# Fitting a nanobody to the strands of a lipocalin-like protein

A site made largely of exposed β-strands poses a mixed chemical problem. Small nonpolar side chains lie among charged ones, and any polar group that a binder strips of water needs a new partner. Here the site belongs to a lipocalin-like domain-containing protein from unclassified Gemmatimonadota, and the binder is a 117-residue nanobody.

Target sequence: MSEEQRQRMHQTMQLVFEAPPAVTIAETDSSVAVRSDTGAALVLYNDGRKVTQKVEGGGDIEIKGRWQGNDFVVERKVSGGGKVTEDYLRSQDGKQLYVIVKFEGGRGRSIEFRRVYDGAAAM

Starting nanobody: QLQLVESGGGLVQAGGSMRLSCAASGSVSNYIMGWHRQAPGKQRELVAAIDGNLYVYDDSVKGRFTISRDNTKNTVYLQMNSLKVEDTAVYYCARIEFYGTRLAYYWGQGTQVTVSS

The predicted pose of the binder on its target:
Amino acid sequence: MSEEQRQRMHQTMQLVFEAPPAVTIAETDSSVAVRSDTGAALVLYNDGRKVTQKVEGGGDIEIKGRWQGNDFVVERKVSGGGKVTEDYLRSQDGKQLYVIVKFEGGRGRSIEFRRVYDGAAAM
Amino acid sequence: QLQLVESGGGLVQAGGSMRLSCAASGSVSNYIMGWHRQAPGKQRELVAAIDGNLYVYDDSVKGRFTISRDNTKNTVYLQMNSLKVEDTAVYYCARIEFYGTRLAYYWGQGTQVTVSS
Repeated sequence: MSEEQRQRMHQTMQLVFEAPPAVTIAETDSSVAVRSDTGAALVLYNDGRKVTQKVEGGGDIEIKGRWQGNDFVVERKVSGGGKVTEDYLRSQDGKQLYVIVKFEGGRGRSIEFRRVYDGAAAM
Repeated sequence: QLQLVESGGGLVQAGGSMRLSCAASGSVSNYIMGWHRQAPGKQRELVAAIDGNLYVYDDSVKGRFTISRDNTKNTVYLQMNSLKVEDTAVYYCARIEFYGTRLAYYWGQGTQVTVSS
């Protein structure tokens, strides 16, 4: 594996797995925007349309966003065949945003964890 | 008042290239900047966006279009290569801002791109 390929993989994995300190969500009638405060992720569609994100020096990440009930679900397909699913949902009192992150790496391996953000923008 | 002025559109043969420019009257460096397009009878849809060092592309233009910006000139570009008839649309520059729980879109007037076979 080349040095360039190694650096792209590292930067892509950091983009996918590092927890941003804050997340902003905004919606219109036809779209949902989800942005980290670091600018590491941006989702502007809610209809499952595939888009590609690139980080300078990183690899390509294929992204889809769609509603599943009251949850907004973002799927990211990373280089090497892994899939990350981010399920965005509000707490019952509406004051927190939960993000349930699931990584599926193949061979039956998966990891799931939760992030909690206070003062979340409306979903 | 923010103004966005697109230029560079026109008629081009399929397989050709074109570069669009969007001159902003204010900063582009700390905002989400985007190119959207609207074909006749369709909704205006995102083509590409830039936010810091993050680049987002619609799948239909991946590998053919490149968004970039020059923060010293407050200008955003869309380099369009390998153009197809399906790329025919009015292309709009946008500055996109989060405003609490809403998005604010600041649009340019648009520039027509026509791709002929």

Every structure, gain, loss and neutral effect described here is a computational estimate, not a measurement. Numbering runs sequentially along each chain and follows no antibody scheme. Mutations are always in the binder, and each round builds on the current lead, the best design so far.

## The CDR2 and CDR3 contact patches

How does the p.Leu54Tyr/p.Phe98Asn variant bind compared with the starting design?

It is predicted to bind far more weakly. In the starting binder, Leu54 of CDR2 rests against target Ala40, Ala41, Leu42 and Gln53, while Phe98 of CDR3 covers target Thr24, Ile25, Ala26, Ala33 and Arg35. A small, polar asparagine seems a poor substitute for that ring, but the variant cannot be placed reliably, and either mutation could be responsible.

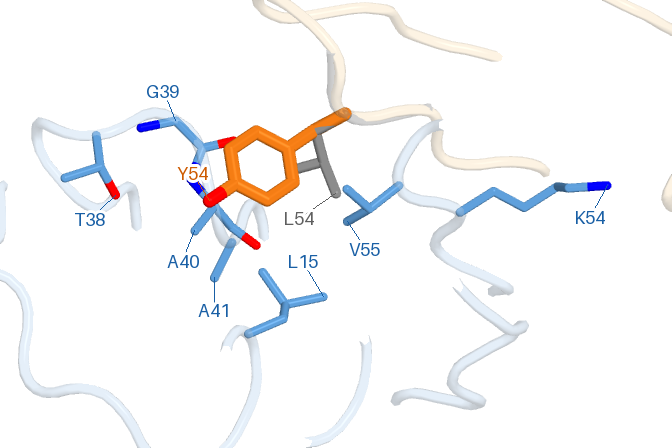
The p.Leu54Tyr mutation laid onto the earlier design's pose, with the old side chain gray, the new one orange and target residues, including Ala40 and Ala41, blue. These views use one predicted model apiece and draw its polar contacts as dashes; the text counts only contacts that most of the models share.

Is this binder improved by p.Tyr57Trp/p.Leu103Asp?

It appears not; predicted binding worsens sharply. Binder Tyr57 makes a backbone hydrogen bond with target Thr52 and leans on target Lys54, while binder Leu103 lies over target Ala26 and Ala33. No dependable complex emerges for the variant. Burying a carboxylate against alanines is probably costly, although the bulkier tryptophan may also interfere.

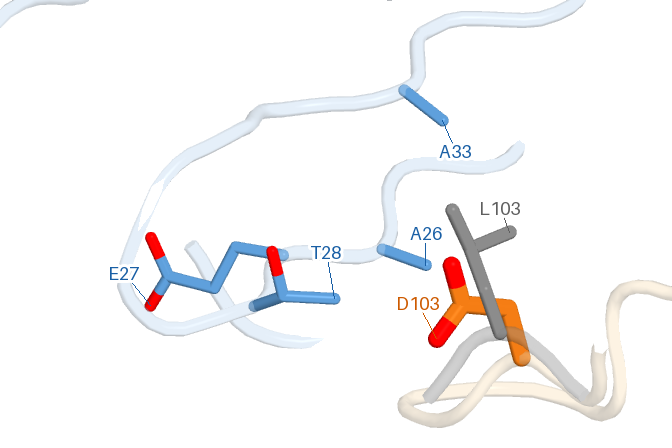
The p.Leu103Asp mutation on the earlier pose, beside target Ala26, Glu27, Thr28 and Ala33.

Good or bad for binding: p.Ile32Asp/p.Thr101Ile?

Very bad, by prediction. Binder Ile32, in CDR1, has no consistent contact at this stage, and binder Thr101 only grazes target Ile25, Ala26, Glu27 and Ala122. The variant's placement is uncertain, and these sparse contacts do not explain the loss.

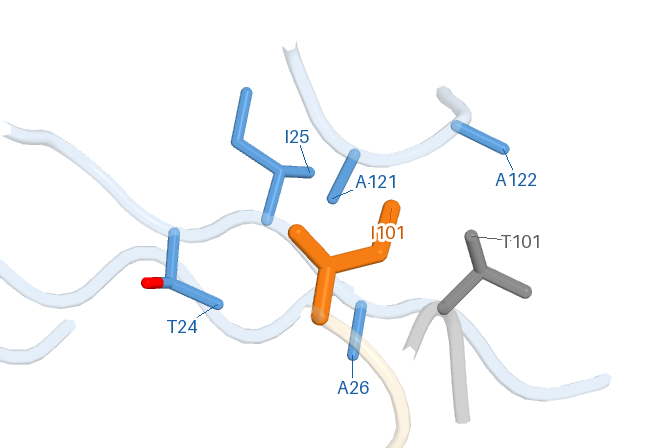
The p.Thr101Ile mutation on the earlier pose, near target Ile25, Ala26 and Ala122.

Is p.Leu54Tyr alone favourable or unfavourable for binding?

Unfavourable in the model, so the starting design remains the current lead. Leucine fits against target Ala40, Ala41, Leu42 and Gln53, whereas tyrosine yields no trustworthy arrangement. Its broad, rigid ring may be too much for this space.

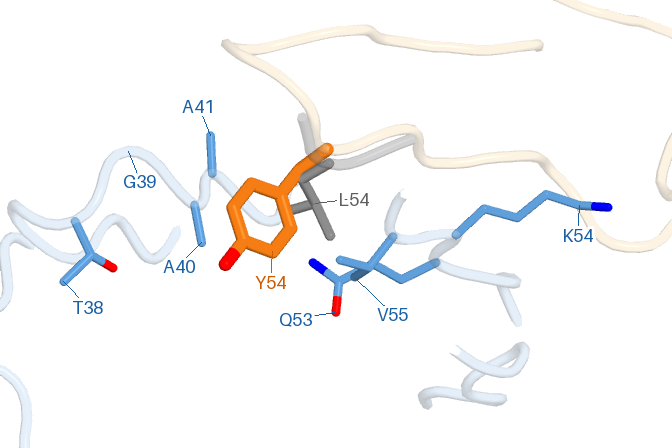
The p.Leu54Tyr mutation beside target Ala40, Ala41 and Gln53.

How does p.Val56Thr/p.Tyr105His rate as a modification?

Beneficial, most likely: predicted binding improves, and this becomes the current lead. In CDR2, Thr56 touches target Val51 just as valine does. In CDR3, His105 brushes target Thr28, where tyrosine has no lasting contact. Binder Leu46 meanwhile stops packing against target Tyr45. These small shifts neither explain the gain nor show which mutation supplies it.

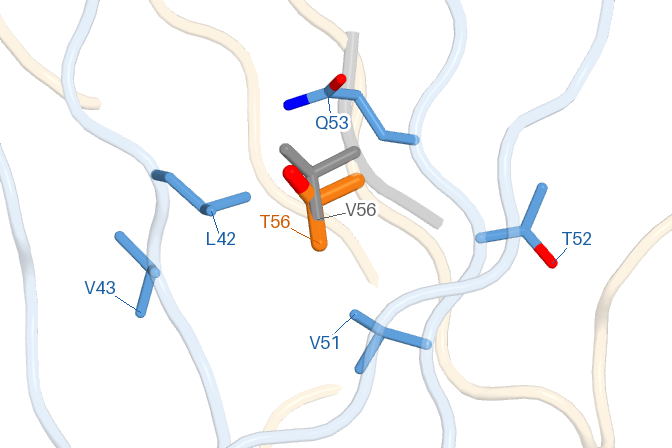
The p.Val56Thr mutation near target Val51, Thr52 and Gln53.

How does the p.Asn53Ile/p.Phe98Gln variant bind compared with the current lead?

It is expected to bind much more weakly. In the lead, binder Asn53 shares a backbone hydrogen bond with target Glu56, and binder Phe98 spans target Thr24, Ala26, Ala33, Arg35 and Ala41. The variant finds no convincing position. An amide again looks ill suited to this alanine-rich patch, but the accompanying CDR2 mutation clouds that inference.

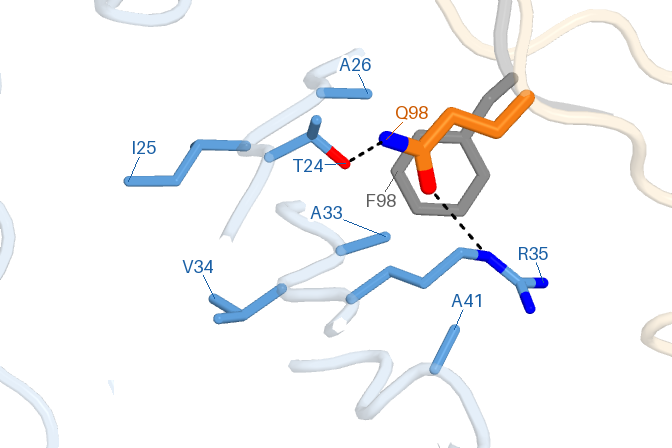
The p.Phe98Gln mutation among target Thr24, Ala26, Ala33 and Arg35.

## CDR3 along the target's Glu27 strand

Is the binder improved by p.Thr101Asp/p.His105Tyr?

It appears not; computed binding falls steeply. Binder Thr101 pairs its backbone with that of target Glu27, while Asp101 loses this bond and rests on target Ala122. The restored tyrosine contacts target Thr28 and hydrogen-bonds to target Ser31. Elsewhere, binder Leu46 regains its packing with target Tyr45, and binder Asn53 loses its bond to target Glu56. Repulsion between the aspartate and target Glu27 may displace the loop, though the two mutations are not separated.

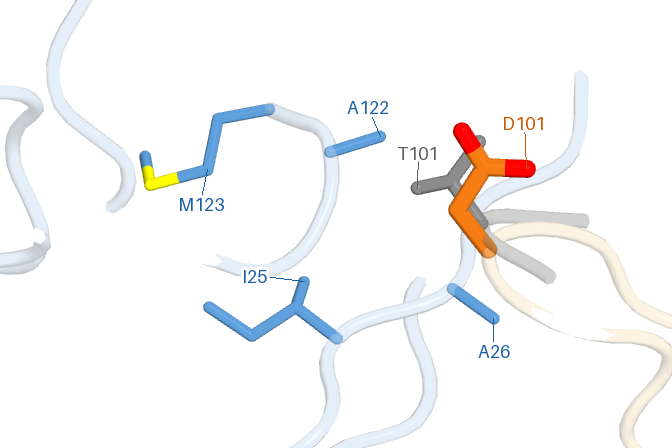
The p.Thr101Asp mutation near target Ile25, Ala26 and Ala122.

Good or bad for binding: p.Leu103Met?

Bad, and by a wide predicted margin. Binder Leu103 now nestles against target Ala26, Glu27, Thr28 and Ala33 and makes a backbone hydrogen bond with that glutamate. Methionine gives no reliable complex. Since both residues are nonpolar, the position probably depends on leucine's branched shape too.

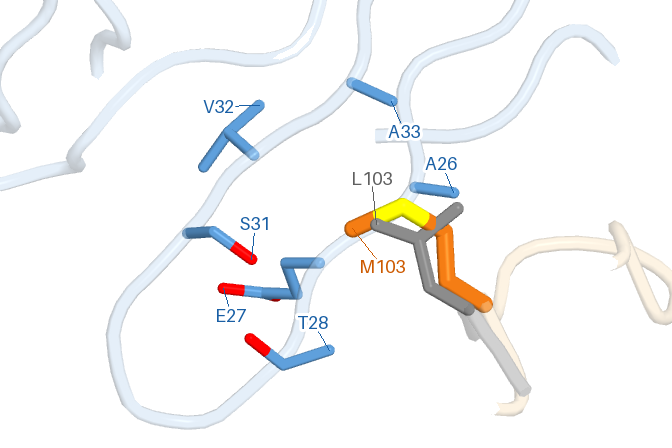
The p.Leu103Met mutation beside target Ala26, Glu27, Thr28 and Ala33.

## Around the target's alanines and Lys54

Is p.Leu54Met favourable or unfavourable for binding?

Neither; it looks neutral in the model, and leucine stays. In the current lead, Leu54 touches target Ala40 and Gln53. Methionine keeps both and adds target Leu42. A flexible nonpolar chain apparently adapts to a space that suits tyrosine poorly.

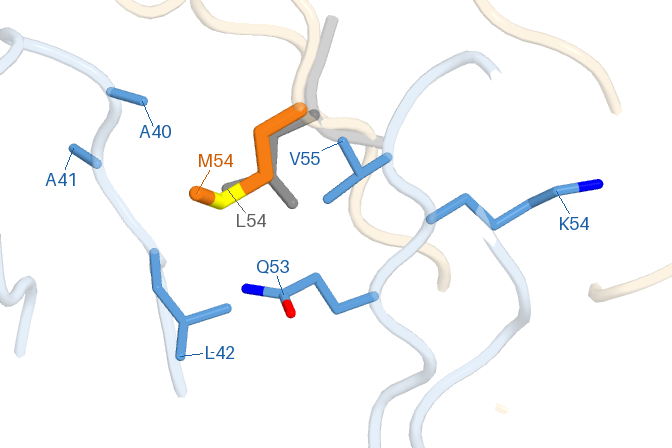
The p.Leu54Met mutation beside target Ala40, Leu42 and Gln53.

How does p.Phe98Met rate as a modification?

Neutral, most likely: computed binding is about the same, so phenylalanine is kept. Methionine preserves the contacts with target Thr24, Ala26, Ala33 and Arg35, trading target Ala41 for Ile25. This suggests that nonpolar coverage matters more here than aromaticity.

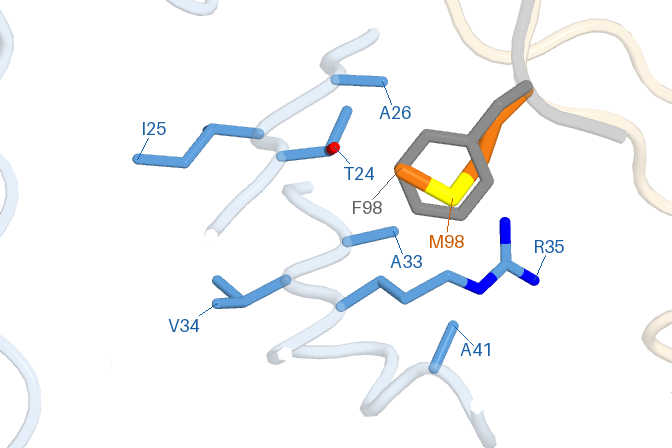
The p.Phe98Met mutation among target Thr24, Ile25, Ala26, Ala33 and Arg35.

How does the p.Ser29Ile/p.Tyr55Glu variant bind compared with the current lead?

It is predicted to bind more tightly, and both mutations are carried forward. Position 29 in CDR1 makes no persistent contact in either form. In CDR2, Glu55 retains tyrosine's packing and backbone hydrogen bond with target Lys54, while the bond between binder Asn53 and target Glu56 disappears. A negative charge near the lysine could help, but no salt bridge is seen there, and neither mutation is tested alone.

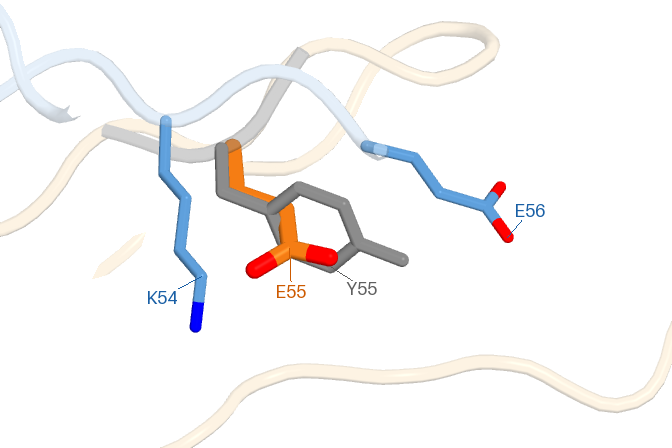
The p.Tyr55Glu mutation beside target Lys54 and Glu56.

Is the binder improved by p.Glu55Val/p.Phe98Trp?

It appears not; modelled binding is far worse. In the lead, Glu55 lies along target Lys54, and Phe98 covers target Thr24, Ile25, Ala26, Ala33, Arg35 and Ala41. The variant has no well-defined placement. Removing the charge, enlarging the ring or both could be to blame.

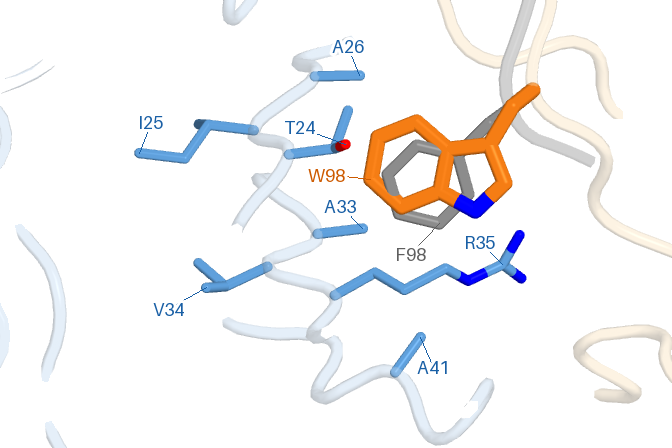
The p.Phe98Trp mutation among target Thr24, Ala26, Ala33 and Arg35.

Good or bad for binding: p.Phe98Trp by itself?

Very bad, according to the prediction. Phenylalanine's contacts around target Ala26 and Ala33 give way to an unreliable complex even with binder Glu55 intact. Tryptophan is therefore sufficient for a large loss, leaving the effect of valine at binder position 55 unknown. Given that methionine is tolerated, the double ring is probably too bulky.

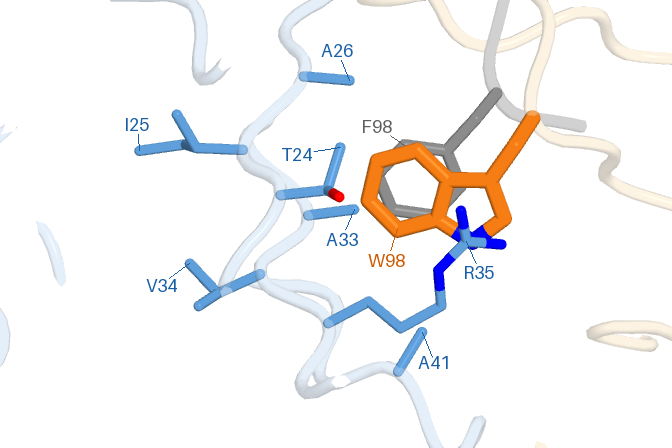
The p.Phe98Trp mutation with target Ile25, Ala26, Ala33, Arg35 and Ala41.

## The target's Ala40 to Tyr45 stretch and its surroundings

Is p.Thr56Val favourable or unfavourable for binding?

Favourable in the model, and the variant becomes the current lead. Threonine touches target Val51, whereas the restored valine touches target Gln53. Binder Leu46 packs against target Tyr45 again, and binder Ala49 now meets target Val43. Swapping a hydroxyl for a methyl may let this largely nonpolar region settle together. The result also hints that binder His105 drives the earlier paired gain, although the surrounding sequence differs.

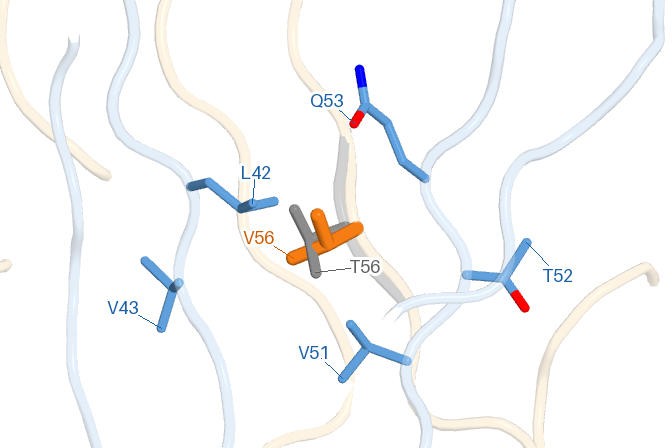
The p.Thr56Val mutation near target Val43, Val51 and Gln53.

How does p.Asp51Glu/p.Leu103Lys rate as a modification?

Harmful, most likely, with a large predicted loss. Binder Asp51, in CDR2, touches target Ala40 and hydrogen-bonds to the backbone of target Ala41, while binder Leu103 holds target Ala26 to Thr28 and Ala33. The variant cannot be positioned with confidence. Glutamate may overreach the hydrogen bond, and lysine brings charge where even methionine fares badly, but their shares are unknown.

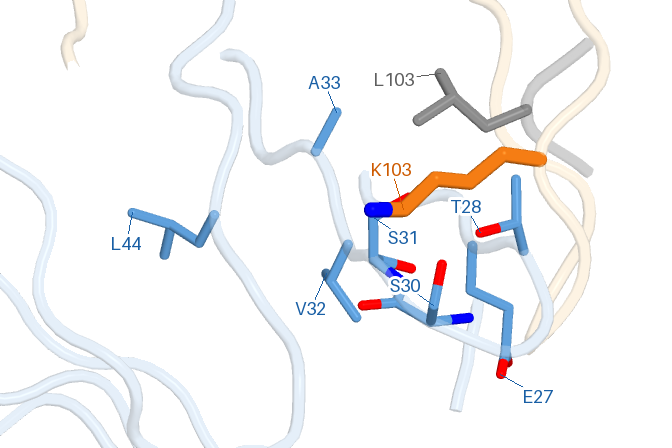
The p.Leu103Lys mutation on the earlier pose, near target Glu27, Thr28 and Ala33.

How does the p.Val56Leu/p.Gly100Ala variant bind compared with the current lead?

It is computed to bind far more weakly and is set aside. Leucine keeps valine's contact with target Gln53 and adds target Leu42 and Val43. However, binder Leu46, Ala49 and Leu54 lose their packing with target Tyr45, Val43 and Leu42, respectively. The longer side chain may prop the surfaces apart. In CDR3, Ala100 skims target Ile25 and Ala26 as glycine does, but it could strain the loop.

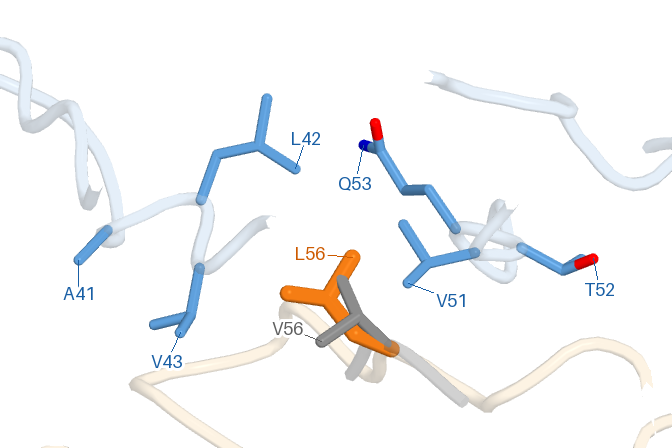
The p.Val56Leu mutation beside target Leu42, Val43 and Gln53.

## The whole interface

The best design carries p.Ser29Ile/p.Tyr55Glu/p.Tyr105His, with valine back at position 56. It is predicted to bind far better than the start, and its modelled interface is moderately confident.

Its sequence: QLQLVESGGGLVQAGGSMRLSCAASGSVINYIMGWHRQAPGKQRELVAAIDGNLEVYDDSVKGRFTISRDNTKNTVYLQMNSLKVEDTAVYYCARIEFYGTRLAHYWGQGTQVTVSS

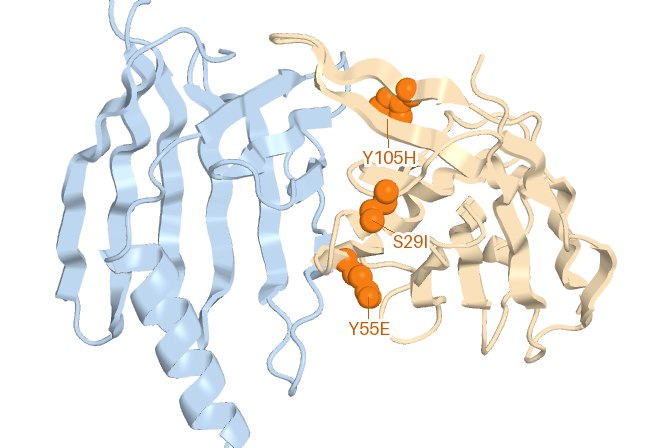
The final complex, with the target pale blue, the binder pale orange and the side chains that differ from the start as orange spheres.

What does this target want from a binder?

The predictions favour closely fitted nonpolar side chains over the target's alanines: phenylalanine or methionine at binder position 98, leucine at 103, and leucine or methionine at 54. Compact valine is preferred at binder position 56.

Backbone hydrogen bonds frame this packing, joining binder Glu55, Tyr57 and Asp59 to target Lys54, Thr52 and Lys50, and binder Thr101 and Leu103 to target Glu27. The binder's framework residues Glu45, Asp59 and Lys62 form salt bridges with target Arg49, Lys50 and Glu62. Binder Ile29, Glu55 and His105 belong to the favoured combination, though their individual contributions are unresolved.

In the binder, the predictions argue most directly against tyrosine at 54, tryptophan at 98 and methionine at 103. On the weaker evidence of paired mutations, they also discourage amides at 98, charges at 103, replacing Thr101 and enlarging Val56 or Gly100.